# Antibody Variants Against a Blue Copper Domain Protein

Target, a blue (type 1) copper domain-containing protein from Chloroflexota: MKAGERVRIELHNGDGVTHDLALPGLGRQTPLVMGKESVTALTFTAEASGVYTYLCSVSGHRQAGMEGRLLVTP

Starting design, an antibody Fv with each chain numbered sequentially from its first residue: VH: EVQLVESGGGLVQPGGSLRLSCAASGYTLDDHYIHWVRQAPGKGLEWVGMIYVGNGVTRFNPNFKDRFTISADTSKNTAYLQMNSLRAEDTAVYYCATYGENTRFLQYWGQGTLVTVSS VL: DIQMTQSPSSLSASVGDRVTITCKSSQSISDGDGEFNYLAWYQQKPGKAPKLLIYWASKLQSGVPSRFSGSGSGTDFTLTISSLQPEDFATYYCQQNYNGLITFGQGTKVEIK

Folding the sequences together gives this model.
């Protein structure tokens, strides 16, 4: 994504395991999605270019591989 | 039972430095946020900053002009607030706080530690 | 920065009264087309740490009496105490965490007559 771009992400719970989506460097996070087929959403803007981590903040989930990187270009 | 205990408060002269500790028990810090919130005598609550301990990312209230830093030591299950170039207006009770699992707001707070900046 | 403005700054009321405290944000703190509101309410008694009462604008924290409730969305939020009790003498704060730069309202002191 480009710096200053507004993005909306929907998080769908397909398996009934509790999750969220957090971006600590942007200070944004969803509510928990706890039930199968439950849905939440997150909108955000990244004004500074760089690499931001997105992750599930439920204990153990990040270490189990629920994380990624978001590249923000000028 | 989640508990947070602050320590390290005391009397310090203007321009001095002080490091506060936030020792956690009843859970591990590894994938958690720790926030610092202060309250000057007779005043409201003011957010100082936070750390996401999982990757060390910090964010701060801009009012502190890089005088404060936040860190964590997972081997001691403890977060720290390092305060430098202290001023009289930094006199306050300092709390650490963390999110509740289902709330995602500051459910758990320590008792606070008093910092007094005075000649 | 998102400023949070509480009203009133203080109030006096009798036991049994309905008390309403308002909180207004300088910009929307909602997401999910208004479904999720990044607002909490805290109670603080003298010499104690704040206690979480309400989260996500309207959800009651475990162990908090049901006489407390929260409502609102977008920029306008309300904390209501349906029947004020002597133990409700405290200062109340709203707090937003929409963008990770937490701000609190200035507080509302509730005094029992």
């Amino acid at each position: 994504m480009k710096a200053g771009e507004r993005v909306r992400i929907e998080l769908h719970n397909g398996d009934g395991v509790t999750h969220d989506l957090a971006l600590p460097g942007l200070g944004r996070q969803t509510p928990l999605v706890m039930g199968k087929e439950s849905v939440t959403a997150l909108t955000f803007t990244a004004e500074a270019s760089g690499v931001y981590t997105y992750l599930c903040s439920v204990s153990g989930h990040r270490q189990a591989g629920m994380e990624g990187r978001l590249l923000v270009t000028p | 039972e989640v508990q947070l205990v602050e320590s390290g408060g005391g009397l310090v002269q203007p321009g001095g430095s002080l490091r506060l500790s936030c020792a956690a028990s009843g859970y591990t810090l590894d994938d958690h946020y720790i926030h610092w919130v202060r309250q000057a005598p007779g005043k409201g609550l003011e957010w100082v900053g936070m750390i996401y301990v999982g990757n060390g990312v910090t964010r701060f209230n801009p009012n502190f002009k890089d005088r404060f830093t936040i860190s964590a030591d997972t081997s001691k299950n403890t977060a720290y607030l390092q305060m430098n170039s202290l001023r009289a207006e930094d006199t306050a009770v300092y709390y650490c706080a963390t999110y509740g699992e289902n709330t995602r707001f500051l459910q758990y707070w320590g008792q606070g530690t008093l910092v007094t900046v005075s000649s | 920065d998102i400023q949070m403005t509480q009203s009133p700054s203080s109030l006096s009321a009798s036991v049994g009264d309905r008390v309403t405290i308002t909180c207004k944000s300088s910009q929307s703190i909602s997401d999910g087309d208004g479904e999720f509101n990044y607002l909490a309410w805290y109670q603080q008694k003298p010499g104690k740490a704040p206690k979480l009462l309400i989260y996500w604008a309207s959800k009651l924290q475990s162990g908090v009496p049901s006489r407390f409730s929260g409502s609102g969305s977008g920029t306008d939020f309300t904390l209501t105490i349906s029947s004020l009790q002597p133990e409700d003498f405290a200062t109340y704060y709203c707090q937003q965490n929409y963008n990770g730069l937490i701000t609190f309202g200035q507080g509302t002191k509730v005094e029992i007559k």

Every structure and every outcome described here is computed by a model; none is a laboratory measurement.

## 1. Heavy N55T/R104K, light D33G

Heavy Asn55, in CDR-H2, only grazes the target's Thr53. Heavy Arg104, in CDR-H3, forms a salt bridge with the target's Asp20, packs against Leu32 and hydrogen-bonds Ser57. Light Asp33, in CDR-L1, lightly touches the target's Arg8.

This variant is predicted to bind more tightly than the start, and all three edits are carried forward. Lys104 keeps the salt bridge and the Ser57 hydrogen bond, and now packs on the target's Asp20, Gln29 and Leu32. Thr55 still makes only slight contact, and Gly33 makes none that lasts. The lysine probably suits this spot because it keeps the positive charge facing Asp20, though its share of the gain is not isolated.

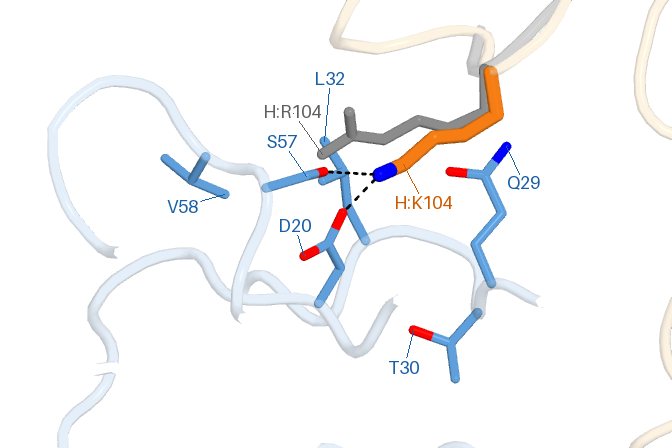
Heavy R104K, with the old side chain gray, the new one orange and target residues, including Asp20, Leu32 and Ser57, blue. Throughout, dashed lines are the polar contacts of just the one model drawn; the text goes by what most predictions agree on, which may be fewer bonds.

## 2. Heavy Y33L, light Y98H

Heavy Tyr33, in CDR-H1, packs on the target's Pro24. Light Tyr98, in CDR-L3, packs on the target's Arg28 and also hydrogen-bonds it through its own backbone.

Predicted affinity falls by a large margin, and the best design so far stays as it was. The model finds no dependable placement for this variant, so new contacts cannot be read. Both edits remove a tyrosine that packs on the target, which may contribute; the pair cannot be separated.

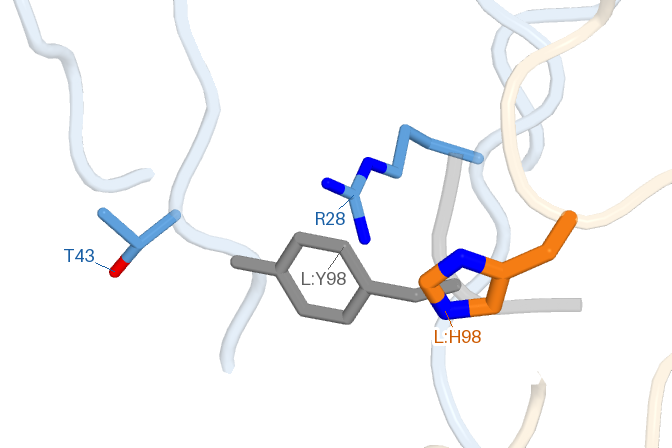
Light Y98H, shown with the target's Arg28 and Thr43.

## 3. Light G34N/E35D/G100K

Light Gly34 and Glu35, in CDR-L1, have no steady contact with the target. Light Gly100, in CDR-L3, shares a backbone-to-backbone hydrogen bond with the target's Gly27.

The predicted effect is positive, and the three edits join the best design so far. Asn34 packs on the target's Pro31, and its side chain hydrogen-bonds the backbone of Ala41. Asp35 still touches nothing steadily, while Lys100 has its backbone hydrogen bond with Leu26 instead. Elsewhere, heavy Thr55 now packs on the target's Arg62. Asn34 likely helps by supplying a polar side chain where glycine had none.

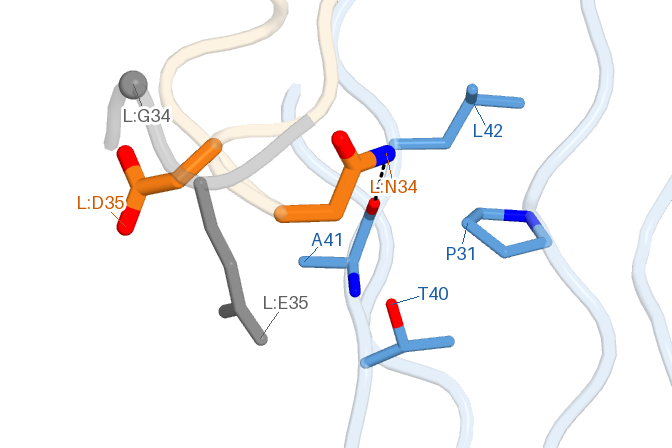
Light G34N and E35D, with the old binder laid onto the new pose, near the target's Pro31, Thr40, Ala41 and Leu42.

## 4. Heavy E101Y, light D31E/G33D

Heavy Glu101, in CDR-H3, makes slight contact with the target's Leu32, Val58 and Ser59. Light Asp31, in CDR-L1, is far busier: it forms a salt bridge with the target's Arg28, packs on Leu42 and Thr43, and hydrogen-bonds Thr43 at both side chain and backbone. Light Gly33 only brushes its surroundings, and this edit restores the starting aspartate.

The variant is predicted to bind much more weakly, so none of the edits is kept. Its placement is too uncertain to show what replaces the old contacts. Glu31 keeps the negative charge but is longer, which may not suit so closely engaged a position.

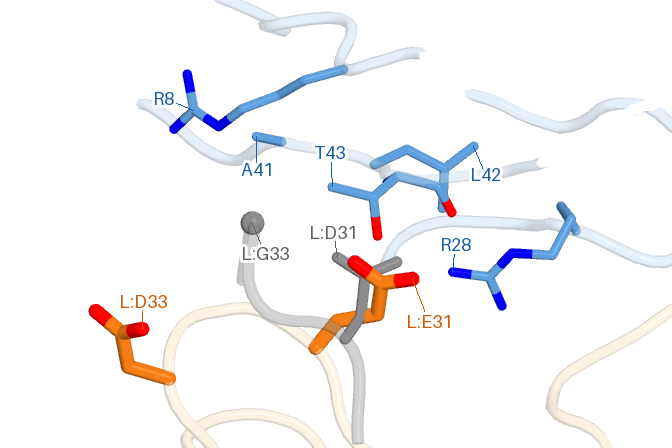
Light D31E and G33D, with the variant laid onto the earlier design's pose, near the target's Arg8, Arg28 and Thr43.

## 5. Heavy Y33V/Y99I, light Y38W

Heavy Tyr33 packs on the target's Pro24, while heavy Tyr99, in CDR-H3, makes only slight contact with Gln29. The side chain of light Tyr38, in CDR-L1, hydrogen-bonds the backbone of the target's Gln29.

Predicted affinity drops sharply, and the best design so far is unchanged. Again the modelled pose is unreliable. Valine and isoleucine both lack tyrosine's aromatic ring and hydroxyl, a plausible part of the cost, but the contribution of Trp38 is unknown.

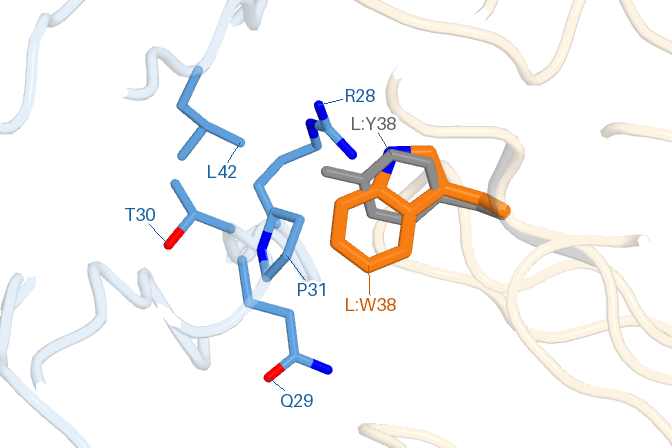
Light Y38W, with the variant laid onto the earlier design's pose, near the target's Arg28, Gln29 and Pro31.

## 6. Heavy Y33F, light G32P/W56I

Heavy Tyr33 again sits on the target's Pro24. Light Gly32, in CDR-L1, grazes Thr43, and light Trp56, in CDR-L2, packs on Pro31.

This variant is predicted to bind more weakly, and it is set aside. Phe33 still packs on Pro24, and Pro32 gains packing on Thr43, but Ile56 has no steady contact. Heavy Tyr52 also stops packing on the target's Ser57. Replacing the large aromatic Trp56 with a smaller side chain probably accounts for the lost Pro31 contact, if not for the whole decline.

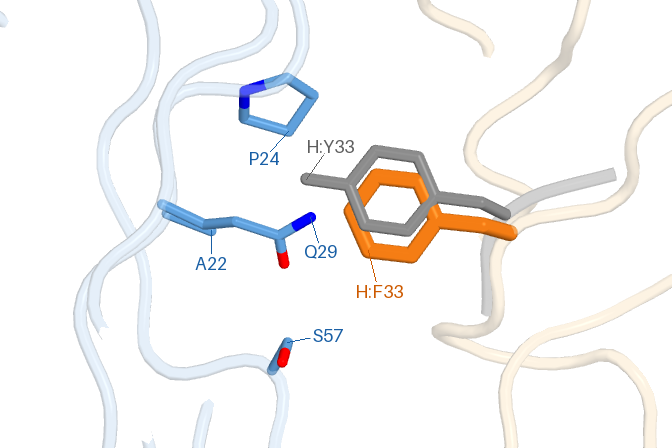
Heavy Y33F, shown with the target's Ala22, Pro24, Gln29 and Ser57.

## 7. Heavy Y33N/E101R, light D31E

Heavy Tyr33 packs on the target's Pro24; heavy Glu101 lightly meets Leu32, Val58 and Ser59. Light Asp31 holds its salt bridge with Arg28 and its contacts with Leu42 and Thr43.

The predicted effect is strongly negative, and the best design so far stands. No trustworthy pose emerges. Asn33 offers a small polar group in place of an aromatic ring beside proline, a likely handicap, but the other two edits may matter as much.

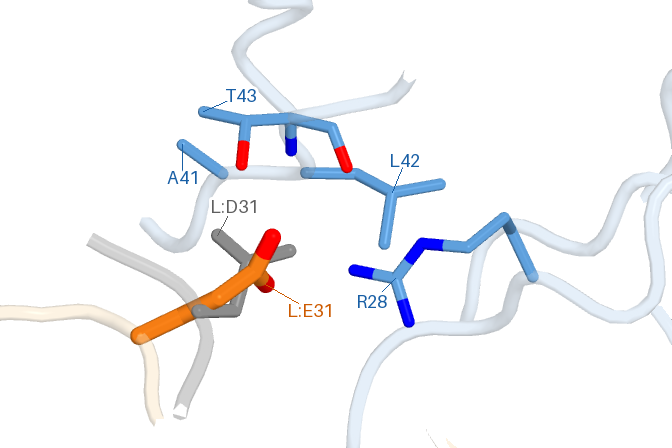
Light D31E, with the variant laid onto the earlier design's pose, near the target's Arg28, Ala41, Leu42 and Thr43.

## 8. Heavy D30F, light Y38F

Heavy Asp30, in CDR-H1, makes slight contact with the target's Gln63. Light Tyr38 uses its side chain to hydrogen-bond the Gln29 backbone.

Modelled binding weakens greatly, and neither edit is retained. The new contacts cannot be read with confidence. Phenylalanine lacks the hydroxyl of Tyr38 and so cannot make that side-chain hydrogen bond, which may explain part of the fall.

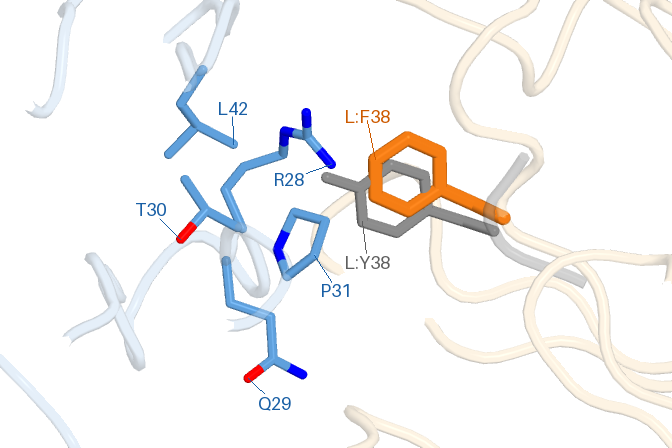
Light Y38F, with the variant laid onto the earlier design's pose, near the target's Arg28, Gln29 and Pro31.

## 9. Light N34G/Y38K

Light Asn34 packs on the target's Pro31 and hydrogen-bonds the Ala41 backbone; the edit returns this position to its starting glycine. Light Tyr38 hydrogen-bonds the Gln29 backbone.

Predicted affinity falls, so both original residues remain. Lys38 keeps a hydrogen bond to the Gln29 backbone, but Gly34 has no steady contact. Light Asp31 loses its packing and side-chain hydrogen bond with Thr43, while light Phe36 and Trp56 gain packing on Thr30. The missing Asn34 side chain is a likely part of the loss.

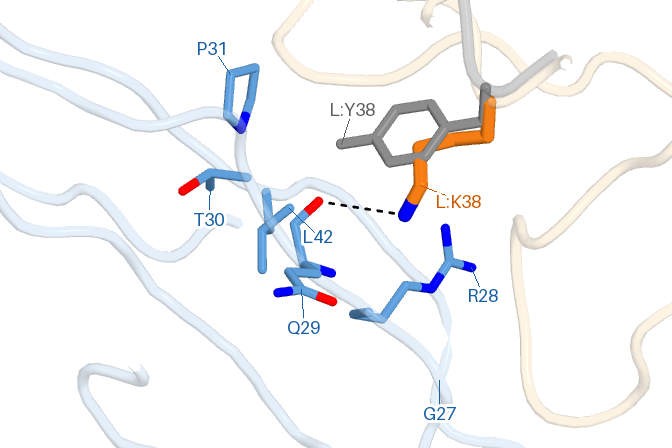
Light Y38K, shown with the target's Gly27, Arg28, Gln29 and Pro31.

## 10. Heavy V57I, light N99S

Heavy Val57, in CDR-H2, packs on the target's Pro24. Light Asn99, in CDR-L3, has slight contact with Leu26, Gly27 and Arg28.

The variant is predicted to bind more tightly, and both edits become part of the best design so far. Ile57 packs on Thr53 as well as Pro24, while Ser99 still touches the target only slightly. Light Tyr38 gains packing on Arg28, though light Lys100 loses its backbone hydrogen bond with Leu26. The larger nonpolar side chain of Ile57 probably helps.

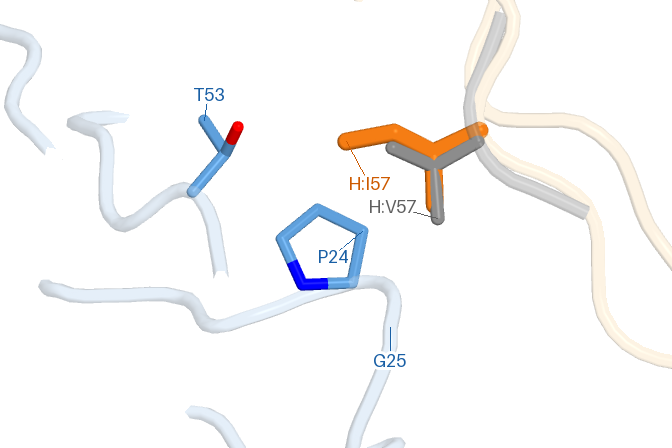
Heavy V57I, shown with the target's Pro24, Gly25 and Thr53.

## 11. Heavy H32Y/T55E, light D31Y

Heavy His32, in CDR-H1, grazes the target's Ser59, and heavy Thr55 packs on Arg62. Light Asp31 retains its salt bridge with Arg28 and its Leu42 and Thr43 contacts.

Predicted affinity falls steeply, and the edits go no further. The model gives no firm arrangement to inspect. Tyr31 lacks the negative charge needed for the Arg28 salt bridge, a probable contributor.

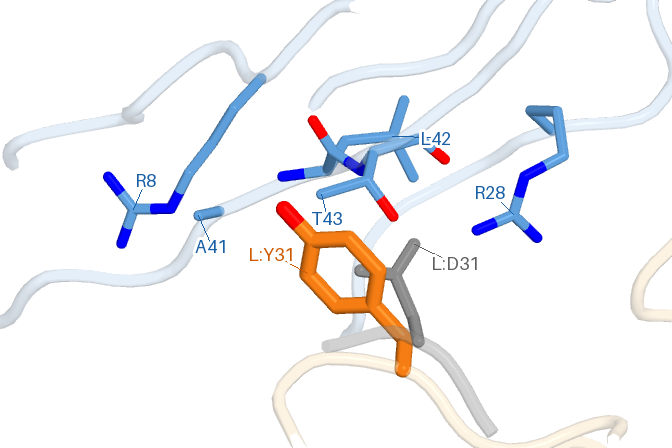
Light D31Y, with the variant laid onto the earlier design's pose, near the target's Arg8, Arg28, Leu42 and Thr43.

## 12. Heavy D30F/Y52F, light F36I

Heavy Asp30 barely meets the target's Gln63. Heavy Tyr52, in CDR-H2, packs on Pro24, Leu55 and Ser57, and light Phe36, in CDR-L1, packs on Pro31.

The variant is predicted to bind far more weakly, leaving the best design so far in place. Yet much of the packing survives: Phe30 packs on Gln63, Phe52 on Pro24 and Leu55, and Ile36 on Pro31. Contact with Ser57 goes, as does light Asn34's packing on Pro31. These modest losses do not explain so large a drop.

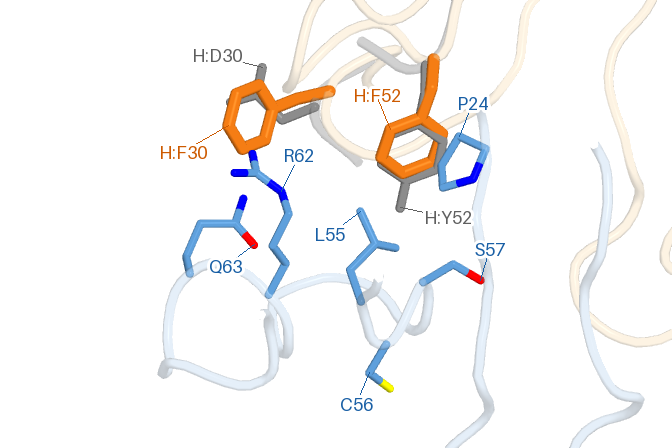
Heavy Y52F and D30F, shown with the target's Pro24, Leu55, Ser57, Arg62 and Gln63.

## 13. Heavy T55I/I57R, light Y38S

Heavy Thr55 packs on the target's Arg62, and heavy Ile57 on Pro24 and Thr53. Light Tyr38 packs on Arg28 and hydrogen-bonds the Gln29 backbone.

The predicted effect is large and negative; nothing is carried forward. The new interface is not resolved well enough to describe. Arg57 puts a charge where a nonpolar side chain had packed on proline, which is one likely problem among three edits.

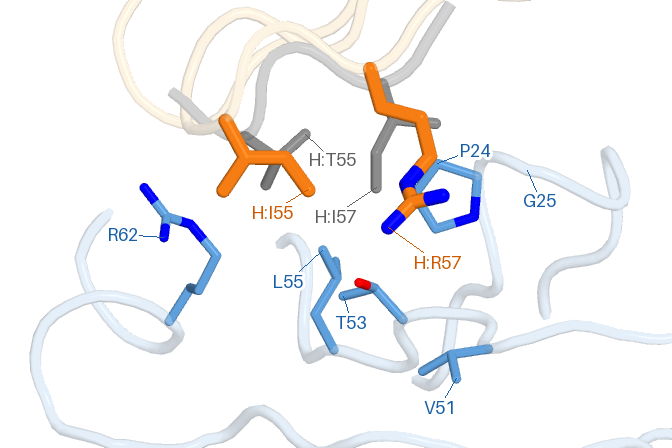
Heavy I57R and T55I, with the variant laid onto the earlier design's pose, near the target's Pro24, Thr53 and Arg62.

## 14. Heavy Y33W/Y52L, light F36M

Heavy Tyr33 and Tyr52 both pack on the target's Pro24, with Tyr52 also reaching Leu55 and Ser57. Light Phe36 packs on Pro31.

Modelled affinity declines greatly, and the variant is dropped. Its pose is not dependable. Leu52 and Met36 each give up an aromatic ring beside a proline, which may weaken the fit; Trp33 keeps one but is bulkier than tyrosine.

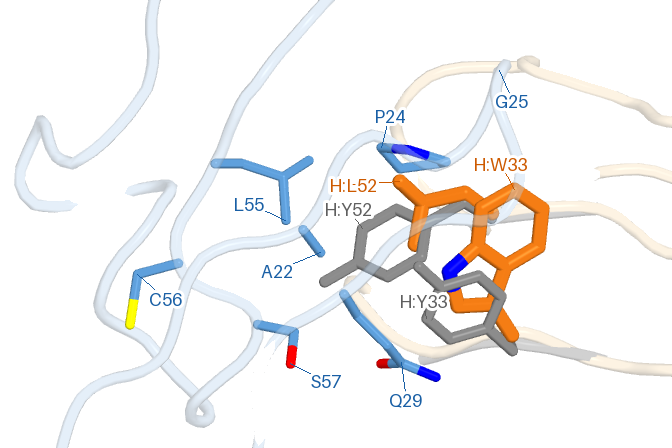
Heavy Y33W and Y52L, with the variant laid onto the earlier design's pose, near the target's Pro24, Leu55 and Ser57.

## 15. Light G32T/N34H/Y98D

Light Gly32 grazes the target's Thr43. Light Asn34 packs on Pro31 and hydrogen-bonds the Ala41 backbone, while light Tyr98 packs on Arg28 and hydrogen-bonds it through its backbone.

This variant is predicted to bind more weakly, and the best design so far is kept. Thr32 gains a hydrogen bond to Thr43, His34 packs on Thr30 and Pro31 but loses the Ala41 bond, and Asp98 forms a salt bridge with Arg28. That new charge pairing apparently does not make up for what the edits remove, including the packing of Tyr98.

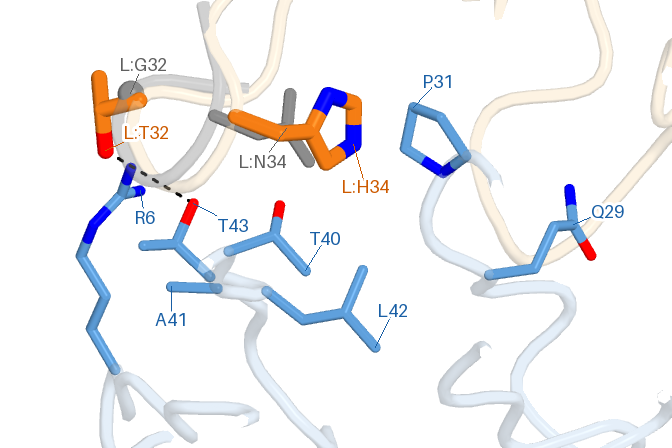
Light N34H and G32T, shown with the target's Pro31, Thr40, Ala41 and Thr43.

## 16. Heavy Y33L, light F36E/Y98E

Heavy Tyr33 packs on the target's Pro24, light Phe36 on Pro31, and light Tyr98 on Arg28, with its backbone hydrogen bond alongside.

Predicted binding is much weaker, and the edits are not adopted. No reliable pose is available. Glu36 replaces an aromatic side chain with a charged one beside a nonpolar proline, a probable mismatch.

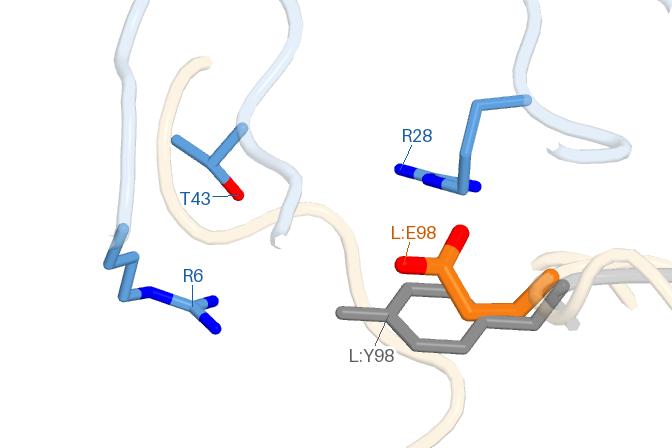
Light Y98E, with the variant laid onto the earlier design's pose, near the target's Arg6, Arg28 and Thr43.

## Final design

The overall best is the variant from trial 10, combining heavy N55T/V57I/R104K with light D33G/G34N/E35D/N99S/G100K. It is predicted to bind far more tightly than the start, with moderate confidence in its modelled interface.

Final design: VH: EVQLVESGGGLVQPGGSLRLSCAASGYTLDDHYIHWVRQAPGKGLEWVGMIYVGTGITRFNPNFKDRFTISADTSKNTAYLQMNSLRAEDTAVYYCATYGENTKFLQYWGQGTLVTVSS VL: DIQMTQSPSSLSASVGDRVTITCKSSQSISDGGNDFNYLAWYQQKPGKAPKLLIYWASKLQSGVPSRFSGSGSGTDFTLTISSLQPEDFATYYCQQNYSKLITFGQGTKVEIK

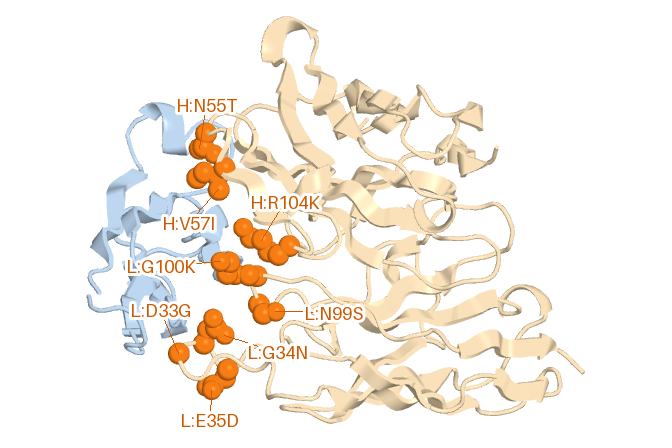
The whole final complex, with the target pale blue, the binder pale orange and the side chains that differ from the start as orange spheres.

## What this target wants from a binder

The predictions favor aromatic side chains against the target's two exposed prolines: heavy Tyr33 and Tyr52 at Pro24, and light Phe36 and Trp56 at Pro31. Every replacement tried at these positions ranks lower, though always alongside other edits. Heavy position 57, also at Pro24, appears to favor a nonpolar side chain, with isoleucine preferred to valine and arginine best avoided.

Charge should match the target. Light Asp31 pairs with Arg28, and both glutamate and tyrosine there accompany large predicted losses, so charge alone may not be enough. Heavy Lys104 pairs with Asp20. Heavy Asp31 pairs with Arg62 and is worth keeping, although no edit tests it.

In the light chain, the predictions favor Tyr38 over tryptophan, phenylalanine, lysine or serine, and Tyr98 over histidine, aspartate or glutamate. Asn34 looks better than glycine or histidine. Heavy Thr55 is favored over glutamate or isoleucine. Because these edits came in groups, each preference is a working guide, not a proven rule.